Biochemist: A lone phenylalanine sits among the mostly charged residues of this site, on a DUF5615 domain-containing protein from the Patescibacteria group. How does our nanobody meet it?

Target: MIKFLADENIAFRVIETLREEKFNVLSIYEEKLSGLSDEKILRMAQRQKRIILTHDKDFGNLIHQPHQLHSGIILLRLKNQSPQNVINHLIPFLKKIKLDKIKNRLVVFQEGRIRII

Starting nanobody: DVQLVESGGGLVQPGGSLRLSCAASGFTDNTGAMGWFRQAPGKEREFIGTITLRYGSTWYAVSEKGRFTISRDNSKNTLYLQMNSLRPEDTAVYYCARRDTSNDKGGFNYWGQGTLVTVSS

In silico complex, binder last:
Amino acid sequence: MIKFLADENIAFRVIETLREEKFNVLSIYEEKLSGLSDEKILRMAQRQKRIILTHDKDFGNLIHQPHQLHSGIILLRLKNQSPQNVINHLIPFLKKIKLDKIKNRLVVFQEGRIRII
Amino acid sequence: DVQLVESGGGLVQPGGSLRLSCAASGFTDNTGAMGWFRQAPGKEREFIGTITLRYGSTWYAVSEKGRFTISRDNSKNTLYLQMNSLRPEDTAVYYCARRDTSNDKGGFNYWGQGTLVTVSS
Repeated sequence: MIKFLADENIAFRVIETLREEKFNVLSIYEEKLSGLSDEKILRMAQRQKRIILTHDKDFGNLIHQPHQLHSGIILLRLKNQSPQNVINHLIPFLKKIKLDKIKNRLVVFQEGRIRII
Repeated sequence: DVQLVESGGGLVQPGGSLRLSCAASGFTDNTGAMGWFRQAPGKEREFIGTITLRYGSTWYAVSEKGRFTISRDNSKNTLYLQMNSLRPEDTAVYYCARRDTSNDKGGFNYWGQGTLVTVSS
């Protein structure tokens, strides 16, 4: 089962939809962890083997630092960031993809393409 | 007229069980989520868990150790919290909350008045 850590900028409608699709999603907002630095969030996600779900480009920059470990990041860079548009792109992708294709990878969502780095 | 009313709180001995109820009225759709929160004296409000209203998917706070179960009865529009193996540190005011689909970004936007649970020998 794919496990996620949703950054505080992820709408609850996205989180709830993922949970209805049986994904394990931990919410930074629900756990009152919004004060943690991005580095601490990344380490927590790595320890728990959670893929980070975020709109924040700065997570992409963190993986370029030496010795930075992570269990995967999905970076949402859709032009239309509405919860429904995120759902319309993210859910079909997650239903088709195997975990080993995105584990420990940076996945960047843009309209018309998904990049796995 | 939107309303959430909790009931079922009271005094219980350590190791005991208690079921809380939350009656919801005045809501026009069956979308979004409902949840349980608690606030112990002198502490911030603590997330316990949620249930989605469309398919009944539950999620529990990381701190939850499996002693609490969230369920609901759609025919009565009632949310439940079953609490087992209660401990003195579970003493708190317990709140029912709801988030409907009109609240894109925020957390729960409807709250009950709370019901007090006291766990004491």

Structural biologist: All structures and outcomes here are computed rather than measured, with each effect resting on how a structure prediction model rates the interface. Numbering is sequential along each chain, without an antibody scheme. That phenylalanine, the target's Phe12, lies in a helical stretch with Arg13, Glu16, Arg19 and Glu20. The binder's CDR3 covers the Phe12 end and CDR2 the Glu20 end, while its framework meets the target's Glu30, Glu31 and Lys32.

Biochemist: What does G106N do in CDR3?

Structural biologist: The modelled interface is essentially unchanged. Gly106 only grazes the target's Phe12, while Asn106 makes a backbone hydrogen bond to Tyr29, with no evident benefit. The starting sequence remains our template, the best design so far.

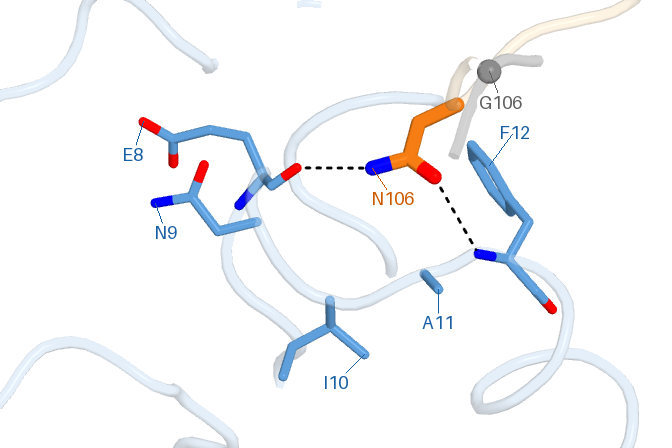
G106N near target residues Glu8 to Phe12, with the old residue gray, the new one orange and the target blue. These views use one predicted model apiece and draw its polar contacts as dashes; the description keeps to bonds found in a majority of the models.

Biochemist: And S57T, in CDR2?

Structural biologist: The modelled interface improves, and this mutant becomes the template. Ser57 rests against the target's Glu20, whereas Thr57 reaches Arg19 too. The added methyl group probably fills a little space beside the helix, although the binder's Ala33 loses its packing against Glu16.

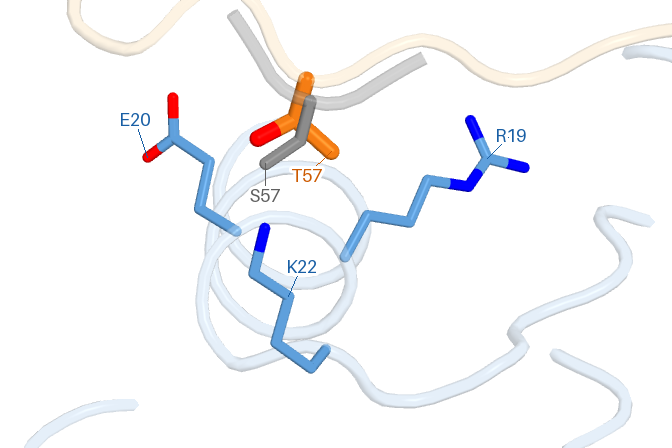
S57T beside the target's Arg19, Glu20 and Lys22.

Biochemist: How does W59H fare, further along CDR2?

Structural biologist: It makes the modelled interface deteriorate. Trp59 spreads across the target's Arg19 and the strand residues Asn24, Val25 and Leu26. Histidine keeps only Arg19, and a new hydrogen bond there apparently cannot replace the lost coverage.

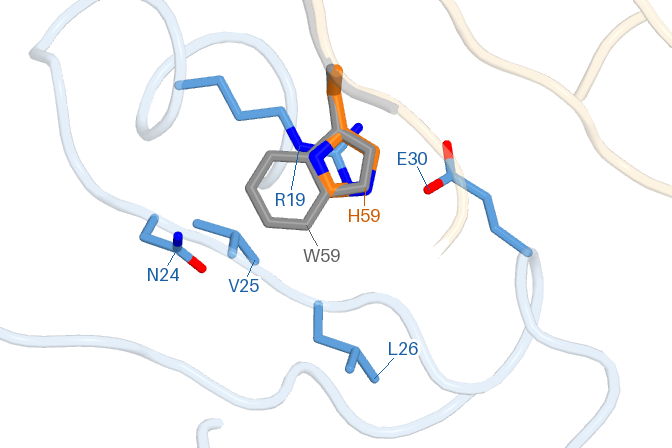
W59H with the target's Arg19, Asn24, Val25 and Leu26.

Biochemist: What about G107I in CDR3?

Structural biologist: The modelled interface deteriorates. Gly107 brushes the target's Phe12 and Tyr29, and isoleucine brushes Tyr29 alone. Such faint contacts explain little, but the loop may need glycine's backbone freedom.

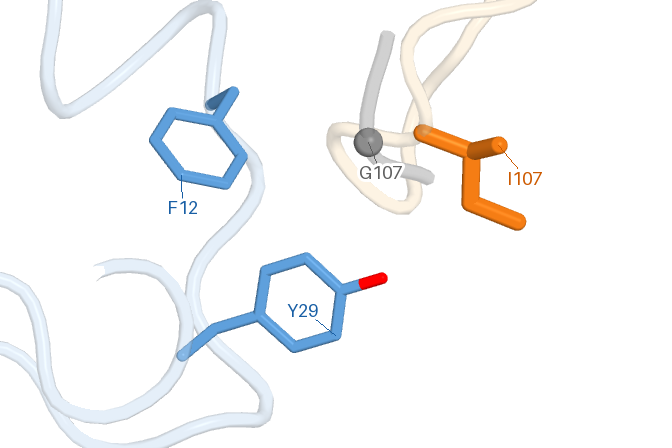
G107I near the target's Phe12 and Tyr29.

Biochemist: Back in CDR2, what follows from T57W?

Structural biologist: A large deterioration of the modelled interface. Threonine fits against the target's Arg19 and Glu20, but with tryptophan the nanobody cannot be placed reliably. The indole may simply be too big for that space.

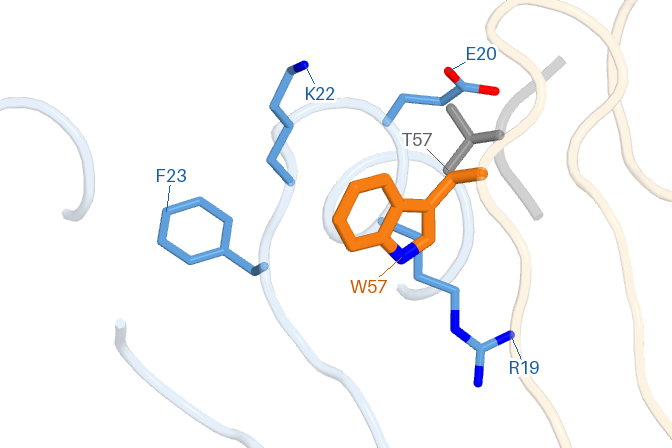
T57W with the target's Arg19, Glu20, Lys22 and Phe23.

Biochemist: And T52N, in the same loop?

Structural biologist: The modelled interface deteriorates sharply. Thr52 lies against the target's Glu16 and Glu20 and hydrogen-bonds to the latter. The mutant has no trustworthy bound arrangement to inspect. Asparagine can also donate hydrogen bonds, so threonine's branched shape and short reach plausibly matter.

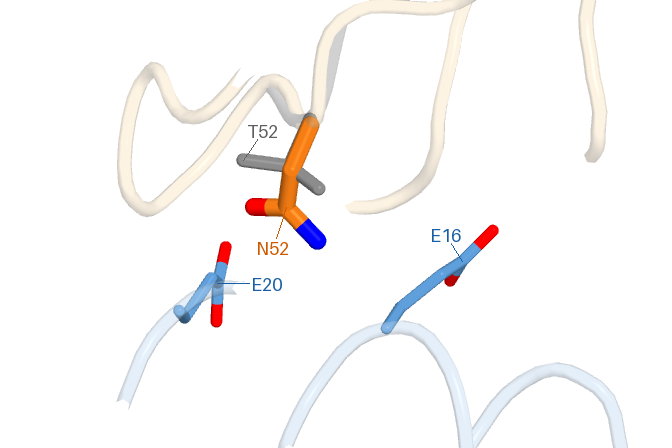
T52N laid onto the template's pose, beside the target's Glu16 and Glu20.

Biochemist: What happens with T57N?

Structural biologist: Here too the modelled interface deteriorates greatly, and the docking becomes uncertain. Of the residues tried at 57, threonine does best, then serine, which suggests that the spot by the target's Arg19 and Glu20 suits a small, hydroxyl-bearing side chain.

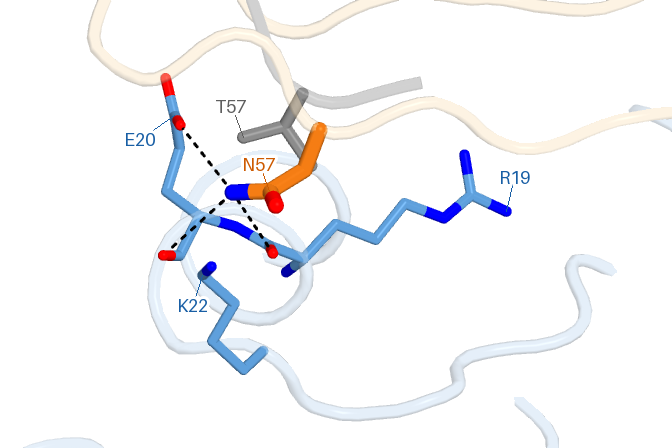
T57N beside the target's Arg19, Glu20 and Lys22.

Biochemist: And Y55N, also in CDR2?

Structural biologist: The modelled interface improves greatly, giving a new template. Asn55 touches the target's Glu20 just as tyrosine does. The difference is next door, where the binder's Arg54 now leans on Glu20 and forms a salt bridge with it. Removing the bulky ring may let the loop settle against the helix.

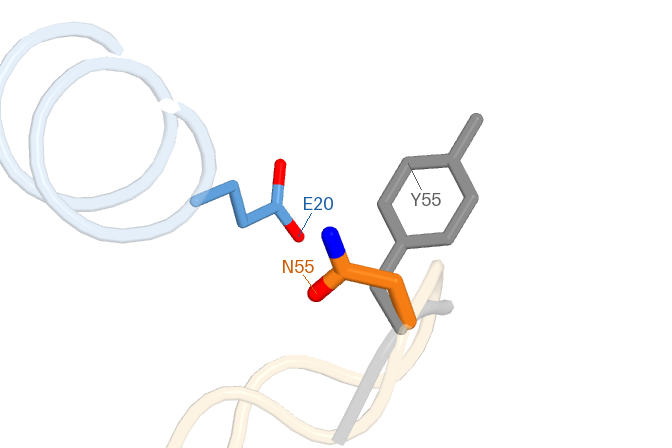
Y55N next to the target's Glu20.

Biochemist: What does G107E do in CDR3?

Structural biologist: With glutamate, the modelled interface deteriorates. Like isoleucine, it skims the target's Tyr29 and gives up glycine's faint touch on Phe12. Since greasy and charged replacements both do worse, the likely problem is having a side chain here at all.

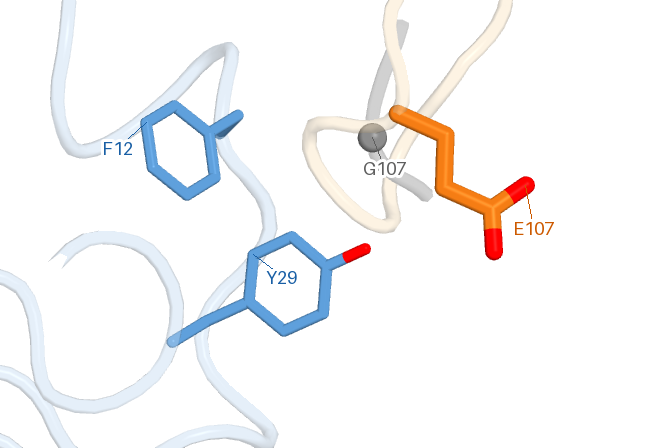
G107E near the target's Phe12 and Tyr29.

Biochemist: How about W59Y in CDR2?

Structural biologist: The modelled interface deteriorates. Tyrosine keeps the target's Arg19 and Val25 and hydrogen-bonds to the Val25 backbone, but loses Asn24 and Leu26. Again, a polar bond seems a poor trade for tryptophan's breadth.

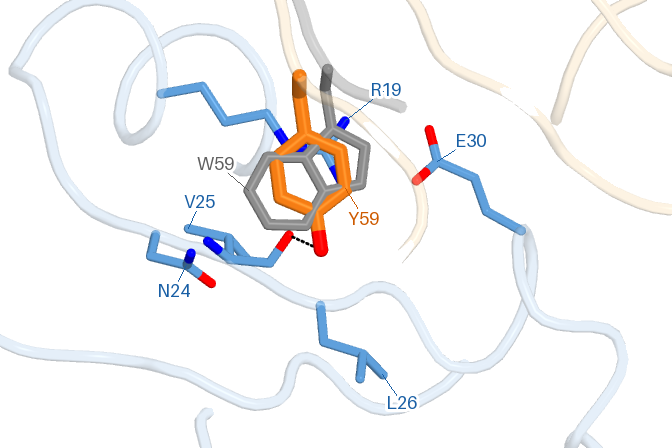
W59Y with the target's Arg19, Asn24, Val25 and Leu26.

Biochemist: And A33K, in CDR1?

Structural biologist: That substitution makes the modelled interface deteriorate severely, leaving no dependable placement. Ala33 is just within reach of the target's Glu16. Lysine offers a complementary charge, but there is probably no room for its long chain.

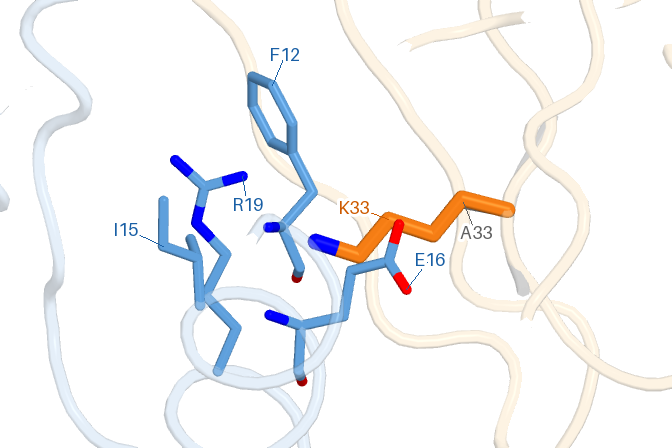
A33K laid onto the template's pose, near the target's Phe12, Ile15, Glu16 and Arg19.

Biochemist: What comes of R99M in CDR3?

Structural biologist: The modelled interface deteriorates steeply. Arg99 lies against the target's Phe12 and forms a salt bridge with Glu16, while the mutant yields no convincing complex. Methionine could supply a greasy chain for the ring, but has no charge to offer the glutamate, a plausible cause.

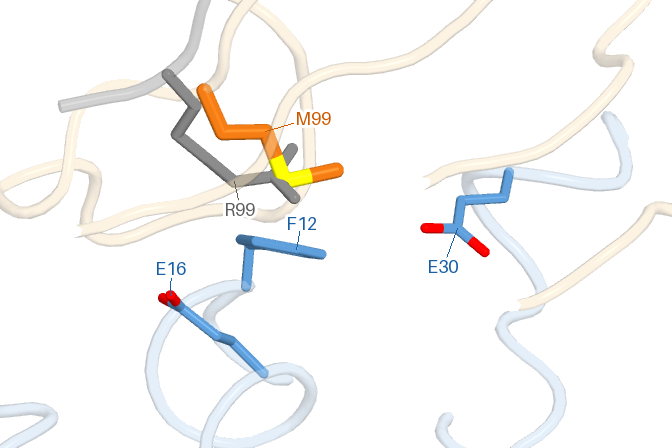
R99M with the target's Phe12, Glu16 and Glu30.

Biochemist: And W59F in CDR2?

Structural biologist: The modelled interface deteriorates. Phenylalanine retains the target's Arg19, Val25 and Leu26 but misses Asn24. Elsewhere, the binder's Val62 gains contact with Leu26, and its Asp104 loses contact with Pro83. None of these smaller rings spans the whole patch, which is probably why tryptophan stays ahead.

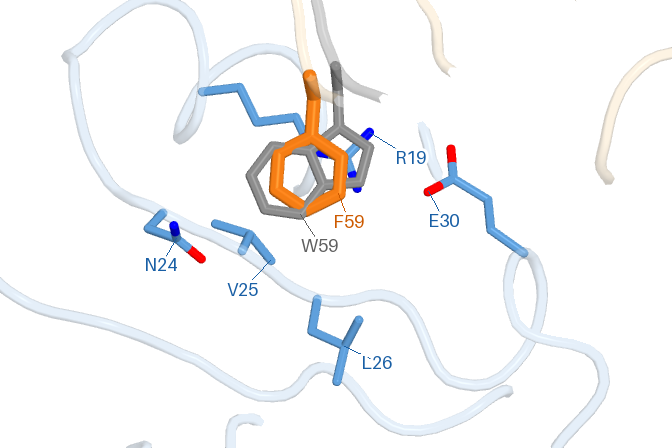
W59F with the target's Arg19, Asn24, Val25 and Leu26.

Biochemist: What about T101Y in CDR3?

Structural biologist: The modelled interface improves, and the template takes on this substitution. Thr101 has no consistent partner, whereas tyrosine lies along the target's Arg13 and Glu16 and hydrogen-bonds to Glu16. The binder's Arg99 also gains packing against Glu16 and a salt bridge to Glu30, though its Asp104 loses a backbone hydrogen bond with Phe12. Tyrosine seems suited to charged residues like these, with a ring for their hydrocarbon stems and a hydroxyl for a carboxylate.

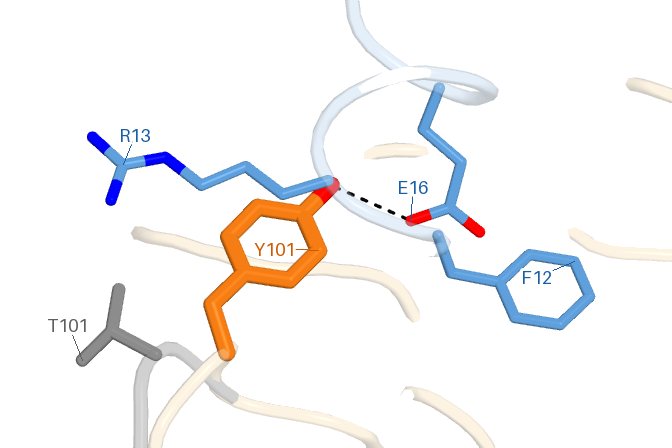
T101Y beside the target's Phe12, Arg13 and Glu16.

Biochemist: How does R99N fare on that template?

Structural biologist: The modelled interface deteriorates greatly. Asn99 still touches the target's Phe12, but the salt bridges to Glu16 and Glu30 go, as does the hydrogen bond from the binder's Tyr101. New contacts from the binder's Thr50 to Glu16 and its Phe108 to Phe12 do not compensate. Together with the methionine mutant, this points to a need for positive charge on a long side chain.

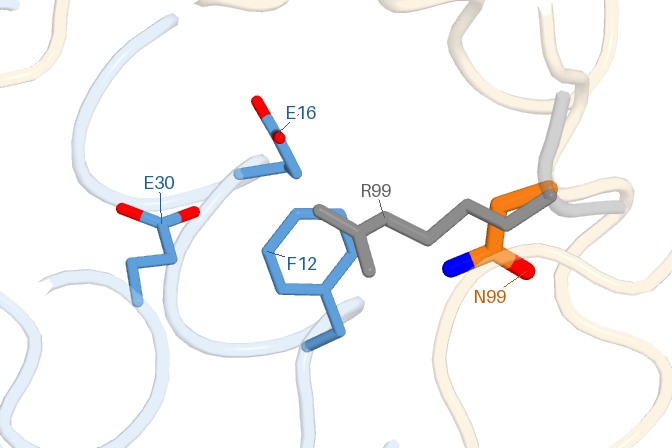
R99N with the target's Phe12, Glu16 and Glu30.

Biochemist: And R54Y in CDR2?

Structural biologist: It brings a large deterioration of the modelled interface. Tyrosine still lies against the target's Glu20, but without arginine's salt bridge. From this mutant alone, either lost charge or the ring's bulk could be responsible.

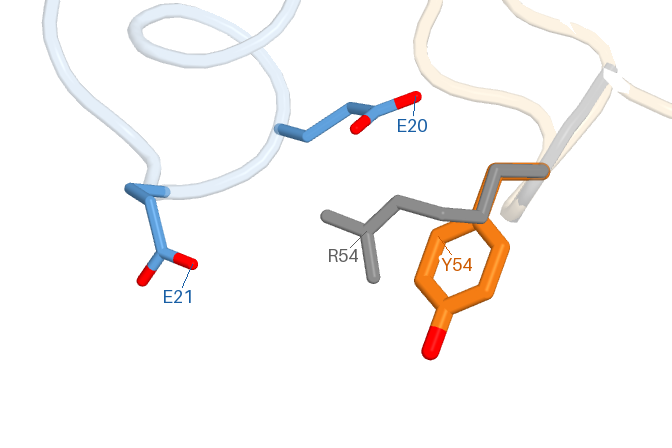
R54Y near the target's Glu20 and Glu21.

Biochemist: What does R54G do?

Structural biologist: The modelled interface holds about level, so the template keeps arginine. The salt bridge goes, but the backbones of Gly54 and Asn55 hydrogen-bond to the target's Glu20, and Asn55 also bonds to that residue's backbone. The charge thus looks replaceable. Glycine may allow a compensating fit that tyrosine cannot.

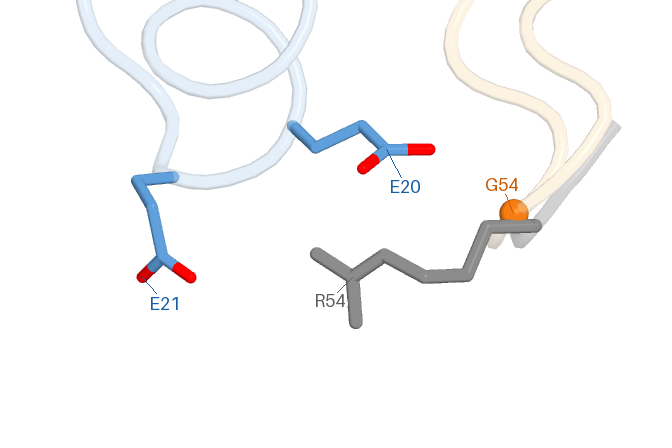
R54G near the target's Glu20 and Glu21.

Biochemist: Which design ranks highest overall?

Structural biologist: The one carrying Y55N/S57T/T101Y. Its modelled interface improves greatly on the starting one and is predicted with confidence.

Its sequence: DVQLVESGGGLVQPGGSLRLSCAASGFTDNTGAMGWFRQAPGKEREFIGTITLRNGTTWYAVSEKGRFTISRDNSKNTLYLQMNSLRPEDTAVYYCARRDYSNDKGGFNYWGQGTLVTVSS

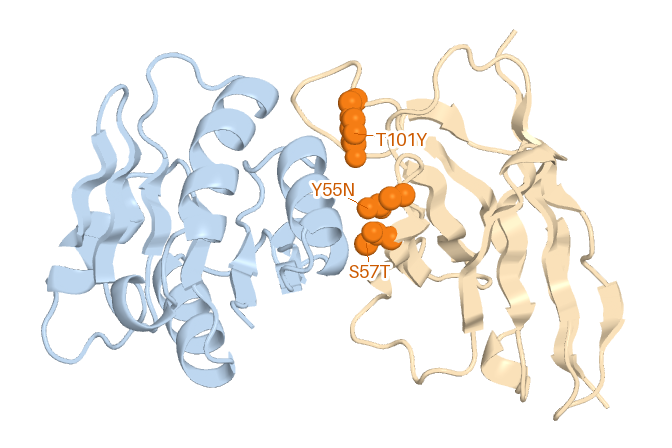
The whole complex, with the target pale blue, the binder pale orange and the Y55N/S57T/T101Y side chains as orange spheres.

Biochemist: So what does this target want from a binder?

Structural biologist: The predictions favor partners for its helical glutamates and broad cover for its strand. In the binder's CDR3, that means Arg99 against the target's Phe12, bridging Glu16 and Glu30, and Tyr101 along Arg13 and Glu16. In CDR2, it means Trp59 across the target's Arg19 and strand, with compact, polar Thr52, Asn55 and Thr57 around Glu20, and arginine or glycine at 54. The framework's Glu44, Arg45, Phe47 and Val62 meet the target's Glu30 to Lys32, though no mutant tests them.

The predictions disfavor aromatic rings at 54, 55 and 57, asparagine at 52 or 57, smaller rings at 59, lysine at 33, neutral replacements for Arg99 and side chains at 107. An added hydrogen bond is not expected to help when it costs broader packing.